The surface that the starting nanobody covered on its target, a single-stranded DNA-binding protein from Bacillota, consisted mainly of a short helix and a neighbouring strand. All structures and binding effects described here were predicted by a model, and none is an experimental finding.

Target: MLNKFMVAGRLTADPEIQTKGESRLCKFTIACDRPKRKGEENPETDFFTCTAWNRNADVIVDWFGKGDMVTLVGAVHINRYEKDGQKRSSTEVKVEEIHFNGGKKRENTATTANSYENPYAGTEDDPLF

Starting nanobody: QVQLQESGGGLVQAGGSLRLSCAVSGSDLIINTMGWYRQAPGKQREFVASIAPRGRAKYRDSVKGRFTISRDNAKNTVYLQMNSLKPEDTAVYYCNAEIIVSSNLDDTEDYWGQGTQVTVSS

The predicted pose of the binder on its target:
Amino acid sequence: MLNKFMVAGRLTADPEIQTKGESRLCKFTIACDRPKRKGEENPETDFFTCTAWNRNADVIVDWFGKGDMVTLVGAVHINRYEKDGQKRSSTEVKVEEIHFNGGKKRENTATTANSYENPYAGTEDDPLF
Amino acid sequence: QVQLQESGGGLVQAGGSLRLSCAVSGSDLIINTMGWYRQAPGKQREFVASIAPRGRAKYRDSVKGRFTISRDNAKNTVYLQMNSLKPEDTAVYYCNAEIIVSSNLDDTEDYWGQGTQVTVSS
């Protein structure tokens, strides 16, 4: 069935990659501002939790950091689970394509393979009802 | 035109060290992963190490702790520091660069160097 989601937004934190068995996972959040209404000082912002696997995870951590703009194509997945006896759901975008959104990657100097740590705070989940 | 030129190979005794370099030439390059592969006579080419644009590195298990990969993005150059060399490390070492060719980061082309011989005597 058709399930496609397209969004451009900015990473809220530096992404981190995790190893899950033979797979690699990157969970990250992007901020997408809604159109600013006349007279508003700040627009409303939508936050999309995204998951990227394997090569897509590599590309996210290798090219994007906090504040960087990215364009994504993916599918919306709604995960249902139980926490503390209550039914809950979480909504995430499973990344399928990653595109540059204009602007060139920042010039990098020589780098060592140092650890970088930018843990994103946990994703807030909605109750099912 | 994209060209890769390796250097730094040679003959060394077991326990010794060598440093390989590979410079990627071309204009307006967007280089994703850079890395090193090796091929011993009669064997298939095998992965040695790779490094991403922001420094995330991967290593073949047999070289972890002995080899260190690094890159200089201003010079489009990747390095492989090889310490505690063993006769089993003897091979032709090939530089690889994965170059992004469009705004879609999945749209890539692989380029390879001509290779540099590393020989480790017992």
């Amino acid at each position: 069935m058709l399930n496609k989601f397209m969004v451009a937004g900015r990473l809220t934190a530096d992404p981190e990659i995790q190893t899950k068995g033979e797979s690699r996972l990157c969970k990250f959040t992007i901020a997408c501002d809604r159109p600013k209404r006349k007279g508003e000082e700040n627009p409303e912002t939508d936050f999309f939790t995204c998951t990227a696997w394997n090569r897509n995870a590599d590309v996210i951590v290798d090219w994007f950091g906090k504040g960087d703009m990215v364009t994504l194509v993916g599918a919306v997945h709604i995960n249902r689970y139980e926490k503390d006896g209550q039914k809950r759901s979480s909504t995430e975008v499973k990344v399928e394509e990653i595109h540059f959104n204009g602007g060139k990657k920042r010039e990098n100097t020589a780098t060592t393979a140092n650890s970088y740590e930018n843990p994103y705070a946990g994703t807030e989940d909605d109750p099912l009802f | 035109q994209v060209q890769l030129q390796e250097s730094g190979g040679g003959l060394v005794q077991a326990g010794g060290s060598l440093r390989l370099s590979c410079a990627v030439s071309g204009s307006d390059l967007i280089i994703n992963t850079m890395g090193w592969y090796r091929q011993a006579p009669g064997k298939q080419r095998e992965f040695v190490a790779s490094i991403a644009p922001r420094g995330r590195a991967k290593y073949r298990d047999s070289v972890k702790g002995r080899f260190t990969i690094s890159r200089d993005n201003a010079k489009n150059t990747v390095y492989l520091q090889m310490n505690s060399l063993k006769p089993e490390d003897t091979a032709v070492y090939y530089c690889n660069a994965e170059i992004i060719v469009s705004s879609n980061l999945d749209d890539t082309e692989d380029y390879w160097g001509q290779g540099t011989q590393v020989t480790v005597s017992s």

Residues are numbered sequentially along each chain, without an antibody numbering scheme. The target's helix presented charged R55, D58 and D62 alongside nonpolar V59 and aromatic W63. Its strand carried E97, I98 and H99, and its loops supplied F64 and F100.

The binder's CDR1 lay against W63 and F100, and its CDR2 met the region around D62. From CDR3, binder L105 reached between helix and strand, while binder E98 and D106 formed salt bridges with target R55. Each mutant was compared with the working design, the best one found up to that point.

## Mutant 1: T33I

Basically, T33I pushed predicted binding sharply upward. In CDR1, threonine had made no lasting contact, and isoleucine only grazed target D62. The binder also shifted on the target, so the effect may have been indirect, since so faint a contact hardly explained it. This mutant became the working design.

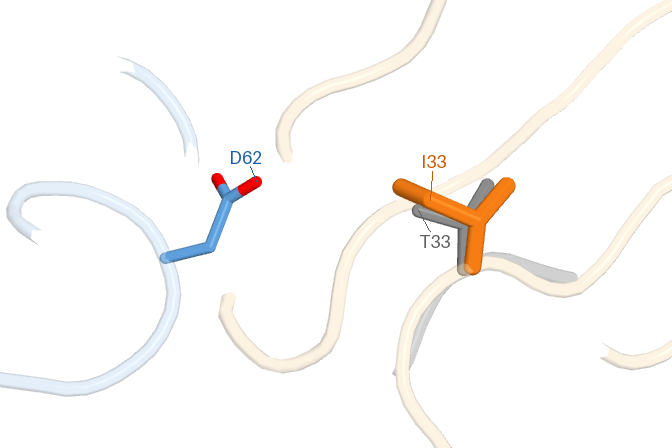
T33I is shown near target D62, with the old side chain gray, the new one orange and target residues blue. Here and below, any dashes link polar atoms that lie close in one sampled model; the description keeps to bonds found in a majority of the models.

## Mutant 2: I100T and S103P

The variant with I100T and S103P looked like a far worse binder than the working design in the model. Binder I100, in CDR3, had rested against target W63 and F100, whereas the smaller, more polar threonine merely brushed W63. Proline kept the backbone hydrogen bond to target F100, but binder L105 lost contacts with target R55 and I98. Reduced nonpolar packing or a stiffened loop could have been responsible, and neither change was kept.

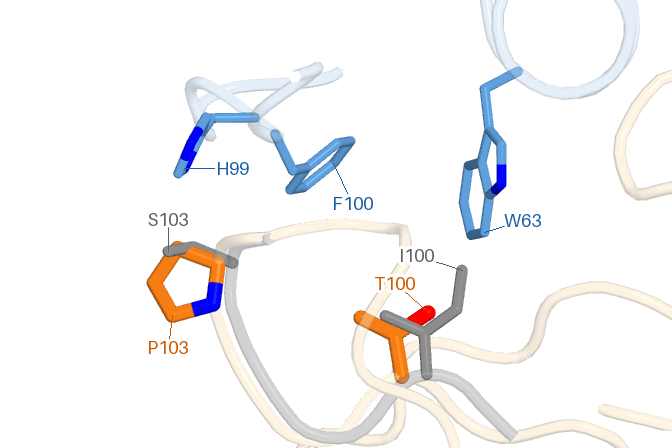
I100T and S103P are shown with target W63, H99 and F100.

## Mutant 3: E98W and S102L

Applied to this binder, E98W and S102L were predicted to be highly detrimental. Within CDR3, binder E98 had paired with target R55, and S102 had lightly touched target F100. Tryptophan could not supply that negative charge, and both replacements added bulk. The model found no reliable placement for the binder, so the cause stayed uncertain and the pair was dropped.

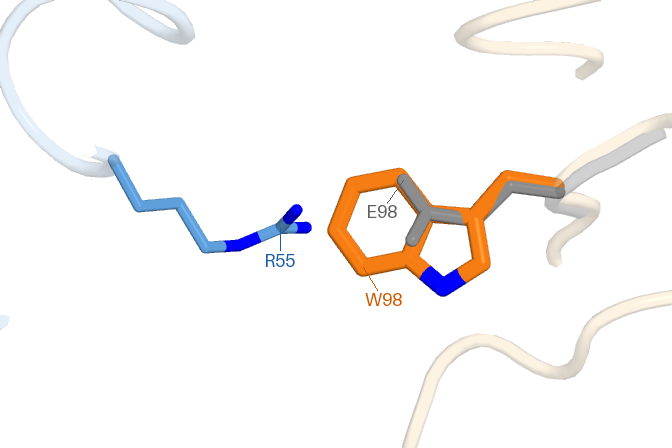
E98W, laid onto the earlier design's pose, is shown with target R55.

## Mutant 4: N32K and N104R

Against the target, the variant with N32K and N104R was predicted to perform much worse than the working design. Binder N32, in CDR1, had hydrogen-bonded to and leaned on target W63, while N104, in CDR3, had lain against target H99. Long, positive side chains may have fitted poorly where compact amides had sat, but there was no trustworthy structure to show it. Both asparagines stayed.

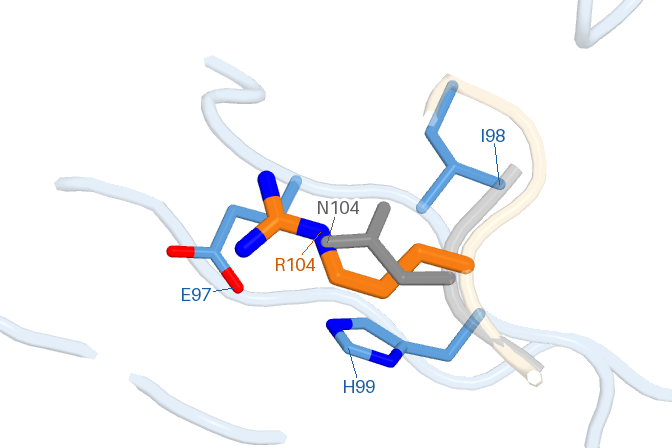
N104R, laid onto the earlier design's pose, is shown with target E97, I98 and H99.

## Mutant 5: S103G and D106L

The binder bearing S103G and D106L was predicted to engage the target more tightly than the working design did. Leucine gave up the aspartate's salt bridge with target R55, but hydrogen-bonded to R55 through its backbone and settled against target N56 and V59. The backbone hydrogen bond at binder position 103 moved from target F100 to H99.

Nearby, binder N104 gained contacts with target E97 and I98, and binder T108 bonded to R55, although binder R56 let go of target D58. Nonpolar cover for the helix and a reseated CDR3 plausibly outweighed the lost charge pairs. Both changes were carried forward, with the credit undivided.

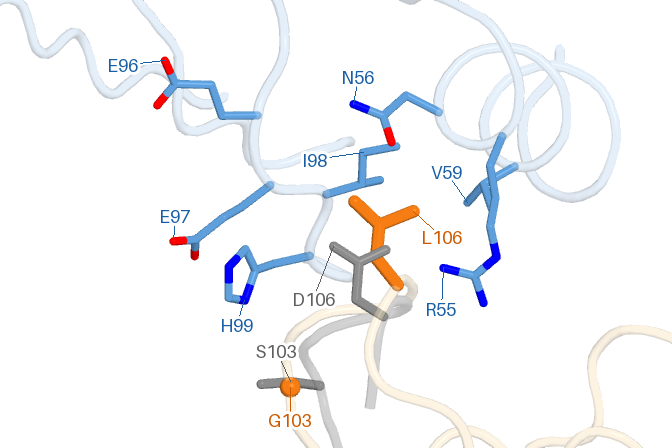
S103G and D106L are shown with target R55, N56, V59 and the strand from E96 to H99.

## Mutant 6: P53W and L105W

Basically, P53W with L105W drove predicted binding steeply downward. Binder P53, in CDR2, had sat against target D62 and W63, and L105 had nestled among target V59, W63, F64, I98, H99 and F100. Either tryptophan may have been too large for its place, though the complex could not be modelled with confidence. The pair was discarded.

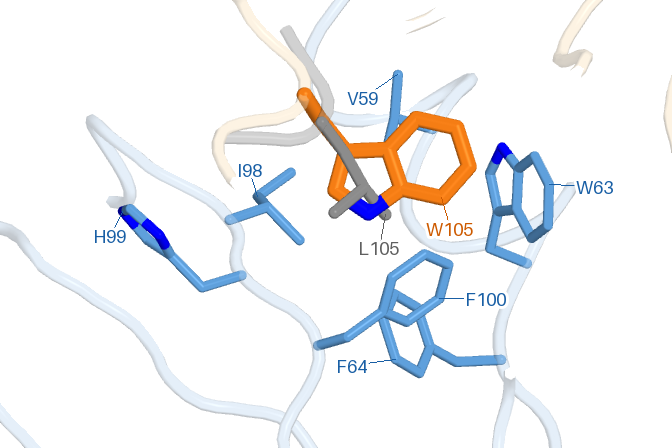
L105W, laid onto the earlier design's pose, is shown with target V59, W63, F64, I98, H99 and F100.

## Mutant 7: N104F and L106N

In the model, the variant with N104F and L106N looked like a much poorer binder than the working design. Phenylalanine still lay against target H99, but lost the asparagine's contact with target E97 and its hydrogen bond to the backbone of target I98. At binder position 106, asparagine bonded to target N56 but gave up the contacts with R55 and V59. Polar and nonpolar character had apparently each been moved to a less suitable site, and neither change was retained.

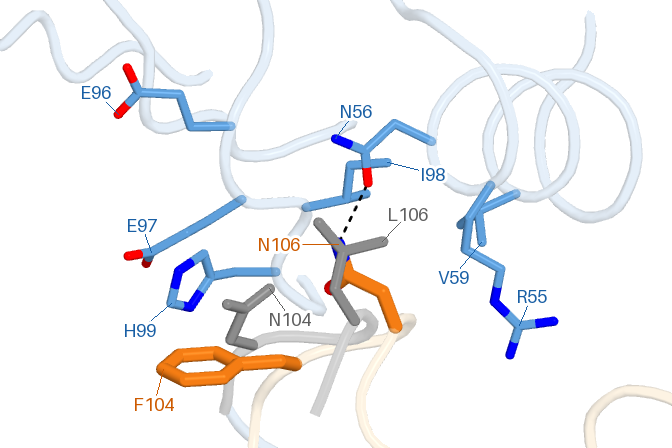
N104F and L106N are shown with target R55, N56, V59 and the strand from E96 to H99.

## Mutant 8: L105V

Applied alone, L105V was predicted to be very harmful to binding. Valine kept the backbone hydrogen bond with target I98 and much of the packing, but no longer reached target W63 or F64. The binder shifted, and its residues 104 and 106 lost hydrogen bonds to the target. Being nonpolar was evidently not enough, and leucine's extra reach probably helped seat the loop. Leucine stayed.

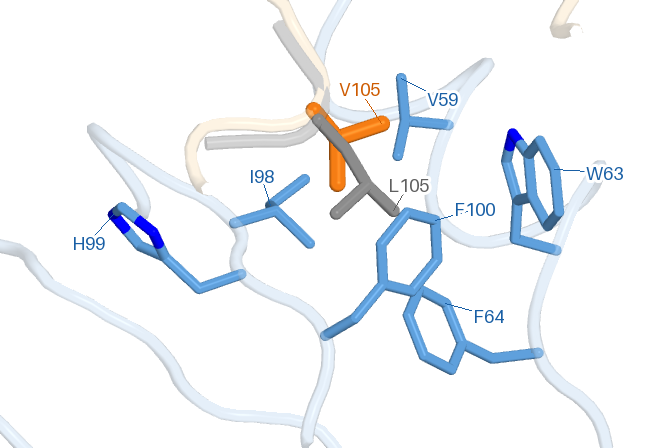
L105V is shown with target V59, W63, F64, I98, H99 and F100.

## Mutant 9: E98S and L105G

Against the target, the variant with E98S and L105G fared far worse than the working design in the prediction. Serine lost the salt bridge with target R55, and glycine only skimmed target I98 and F100. The binder moved, picking up contacts with target Y116 and Y120 while its I30 and N32 lost contacts with W63. Removing a charged and a nonpolar anchor together probably unseated it, and both changes were rejected.

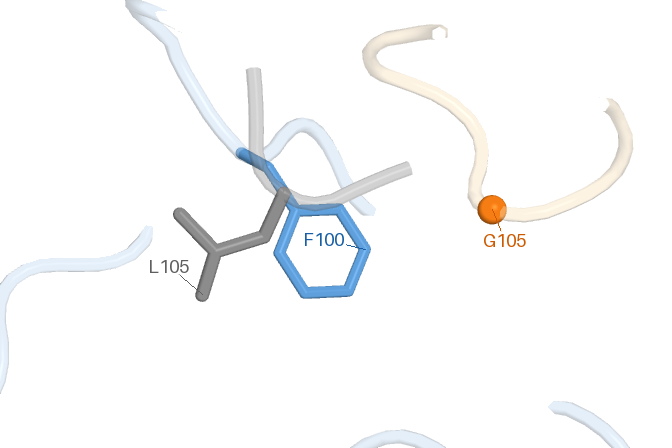
L105G is shown near target F100, with the old binder laid onto the new pose.

## Mutant 10: G103S and L106V

The binder bearing G103S and L106V was expected to hold the target more tightly than the working design did. The restored serine kept the backbone hydrogen bond to target H99 and added a second bond to that residue. Valine preserved the leucine's contacts and also rested against target R55.

As the binder shifted, its P53 left target D62 and its L105 left target W63, so those contacts appeared dispensable. The added hydrogen bond, a snugger fit on the helix, or both may have helped. This mutant became the working design.

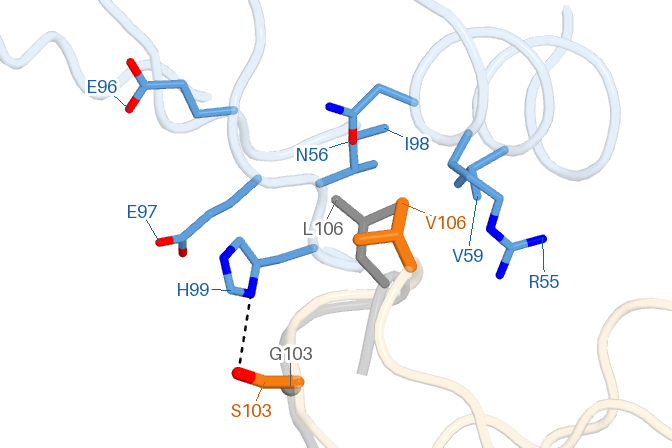
G103S and L106V are shown with target R55, N56, V59 and the strand from E96 to H99.

## Mutant 11: R54T and V106E

Basically, R54T with V106E sent predicted binding far downward. Binder R54, in CDR2, had lain along target D62 and W63 and hydrogen-bonded to the backbone of F64. Threonine was probably too short to do the same, while glutamate put a charge where valine had covered target V59. These remained inferences, as no dependable binding arrangement emerged, and the pair was set aside.

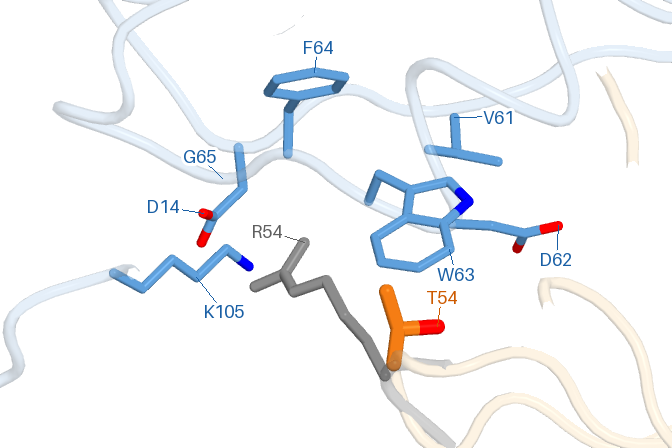
R54T, laid onto the earlier design's pose, is shown with target D14 and V61 through G65.

## Mutant 12: I33T

The I33T variant looked, by prediction, like neither a better nor a worse binder than the working design. Returning to threonine removed only the faint touch on target D62. The large benefit of isoleucine in the first mutant therefore seemed to depend on context, perhaps fading once CDR3 had changed. Isoleucine was retained.

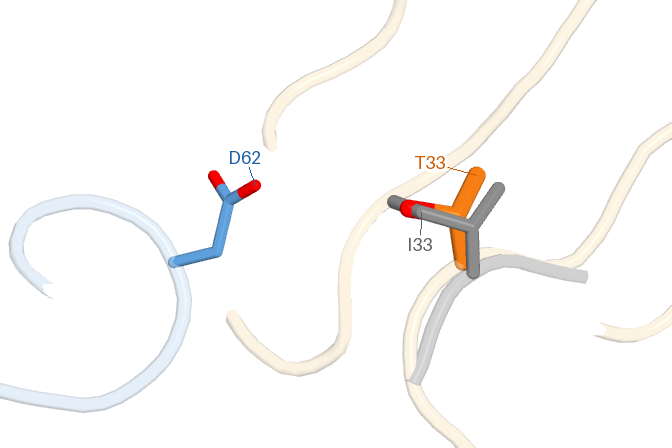
I33T is shown near target D62.

## Mutant 13: I30Y and S103F

Applied to this binder, I30Y and S103F were predicted to be detrimental. In CDR1, binder I30 had contacted both W63 and F100 of the target, but tyrosine kept only F100. Phenylalanine lost both of the serine's hydrogen bonds to target H99 and made only glancing contact with the strand. A new salt bridge between binder R54 and target D14 apparently did not compensate, and the working design stood.

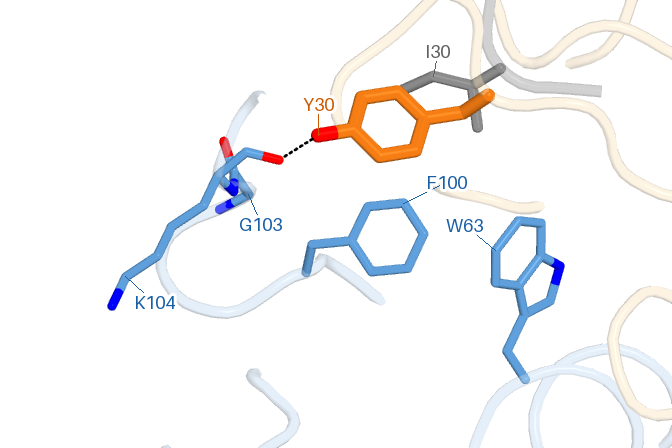
I30Y is shown with target W63, F100, G103 and K104.

## Mutant 14: A52Y

Against the target, the A52Y variant was computed to perform far worse than the working design. Both residues at this CDR2 position lay against target D62, so the ring gained no new partner, and binder V106 lost its backbone hydrogen bond to target R55. Crowding may have disturbed the fit, but the contacts explained little of so large a drop. Alanine stayed.

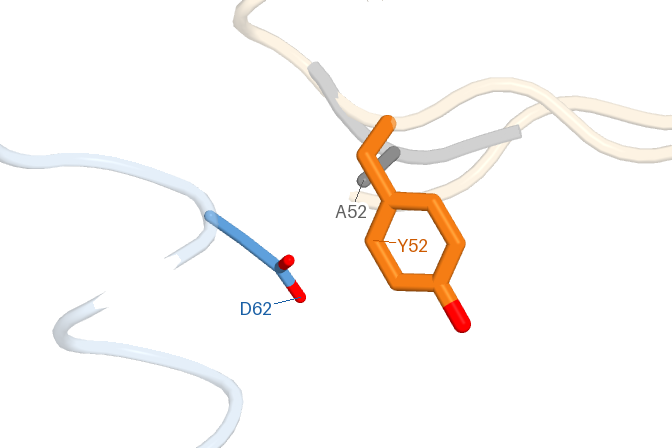
A52Y is shown with target D62.

## Mutant 15: I30W and P53F

The binder bearing I30W and P53F was predicted to engage the target much less tightly than the working design did. Tryptophan kept the contacts with target W63 and F100 and added target K104, while phenylalanine touched W63 as proline had. The contacts did not account for the decline, a reminder that touching more of a target need not mean fitting it better. Neither change was kept.

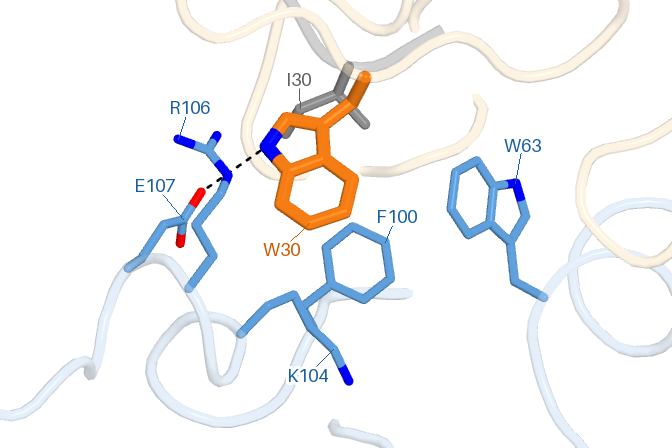
I30W is shown with target W63, F100, K104, R106 and E107.

## Mutant 16: I30R and L105Y

Basically, I30R with L105Y pushed modelled binding a long way down. Arginine still lay against target W63 and F100. Tyrosine, however, exchanged all of the leucine's packing and its backbone bond with target I98 for a hydrogen bond to target N56. The binder shifted, and its S103 lost both bonds to target H99. This suggested a poor fit for the ring, although the arginine could also have contributed. Both changes were dropped.

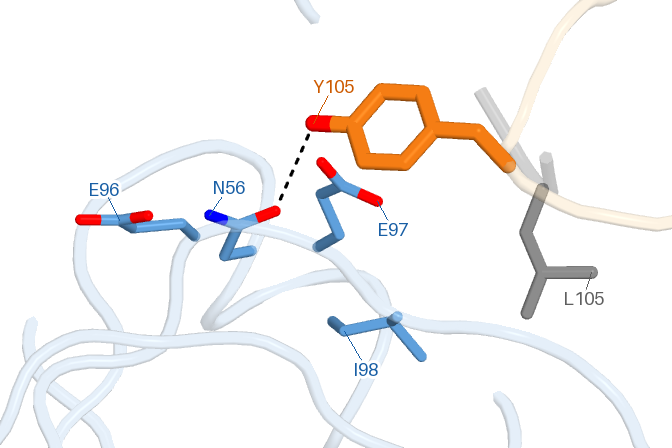
L105Y is shown with target N56, E96, E97 and I98, with the old binder laid onto the new pose.

## Mutant 17: L105P

The L105P variant looked like a far weaker binder than the working design in the prediction. Proline still touched target V59, I98 and F100, but lost F64 and the backbone hydrogen bond with I98, consistent with its lack of a backbone NH. The binder shifted, and its S103 and N104 each lost a contact with the strand. Like valine, proline seemed to lack leucine's reach, and it was not adopted.

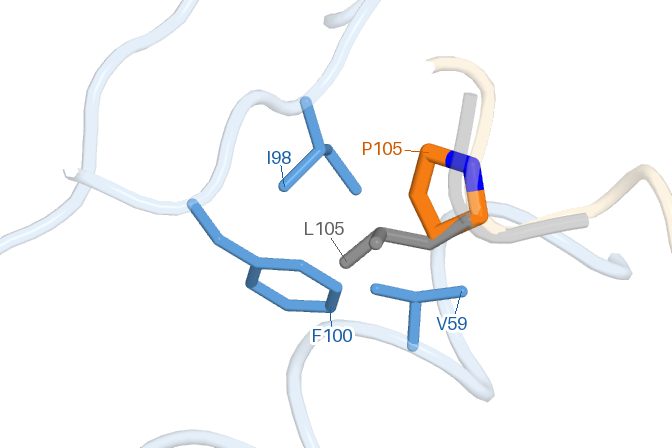
L105P is shown with target V59, I98 and F100, with the old binder laid onto the new pose.

## What the target wanted from a binder

The best design overall was mutant 10, which differed from the start by T33I and, by way of leucine, D106V. It was predicted to bind far better than the starting nanobody, with a confidently modelled interface.

Final nanobody: QVQLQESGGGLVQAGGSLRLSCAVSGSDLIINIMGWYRQAPGKQREFVASIAPRGRAKYRDSVKGRFTISRDNAKNTVYLQMNSLKPEDTAVYYCNAEIIVSSNLVDTEDYWGQGTQVTVSS

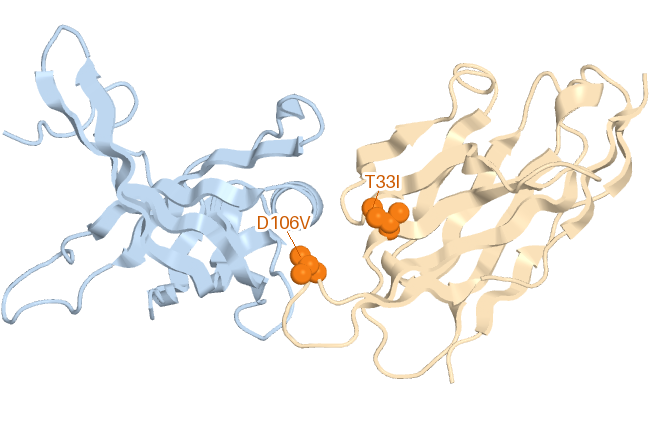
The whole final complex is shown with the target pale blue, the binder pale orange and the side chains that differ from the start as orange spheres.

The predictions favored a CDR3 that joined the target's helix to its strand. At its centre they favored binder L105, reaching target V59, F64, I98 and F100 and pairing with the backbone of I98. Beside it, they favored designs with compact hydrogen-bonding residues, S103 and N104, along the strand and an aliphatic residue at position 106 against the helix. Target R55 was met by the negative charge of binder E98 and by hydrogen bonds from V106 and T108.

Around target W63 and D62, the favored designs kept nonpolar I30 and I100, polar N32, small A52 and P53, and the long arginines R54 and R56. Most of these were changed only in pairs, and R56 not at all, so their individual importance remained uncertain. Isoleucine at position 33 helped early but later appeared optional.

The clearest things to avoid, by these predictions, were a shorter side chain or proline at binder position 105 and a bulky tyrosine at position 52. More broadly, every mutant that introduced an aromatic ring was predicted to bind worse, so compact side chains that preserved CDR3's hydrogen bonds were favored over added bulk.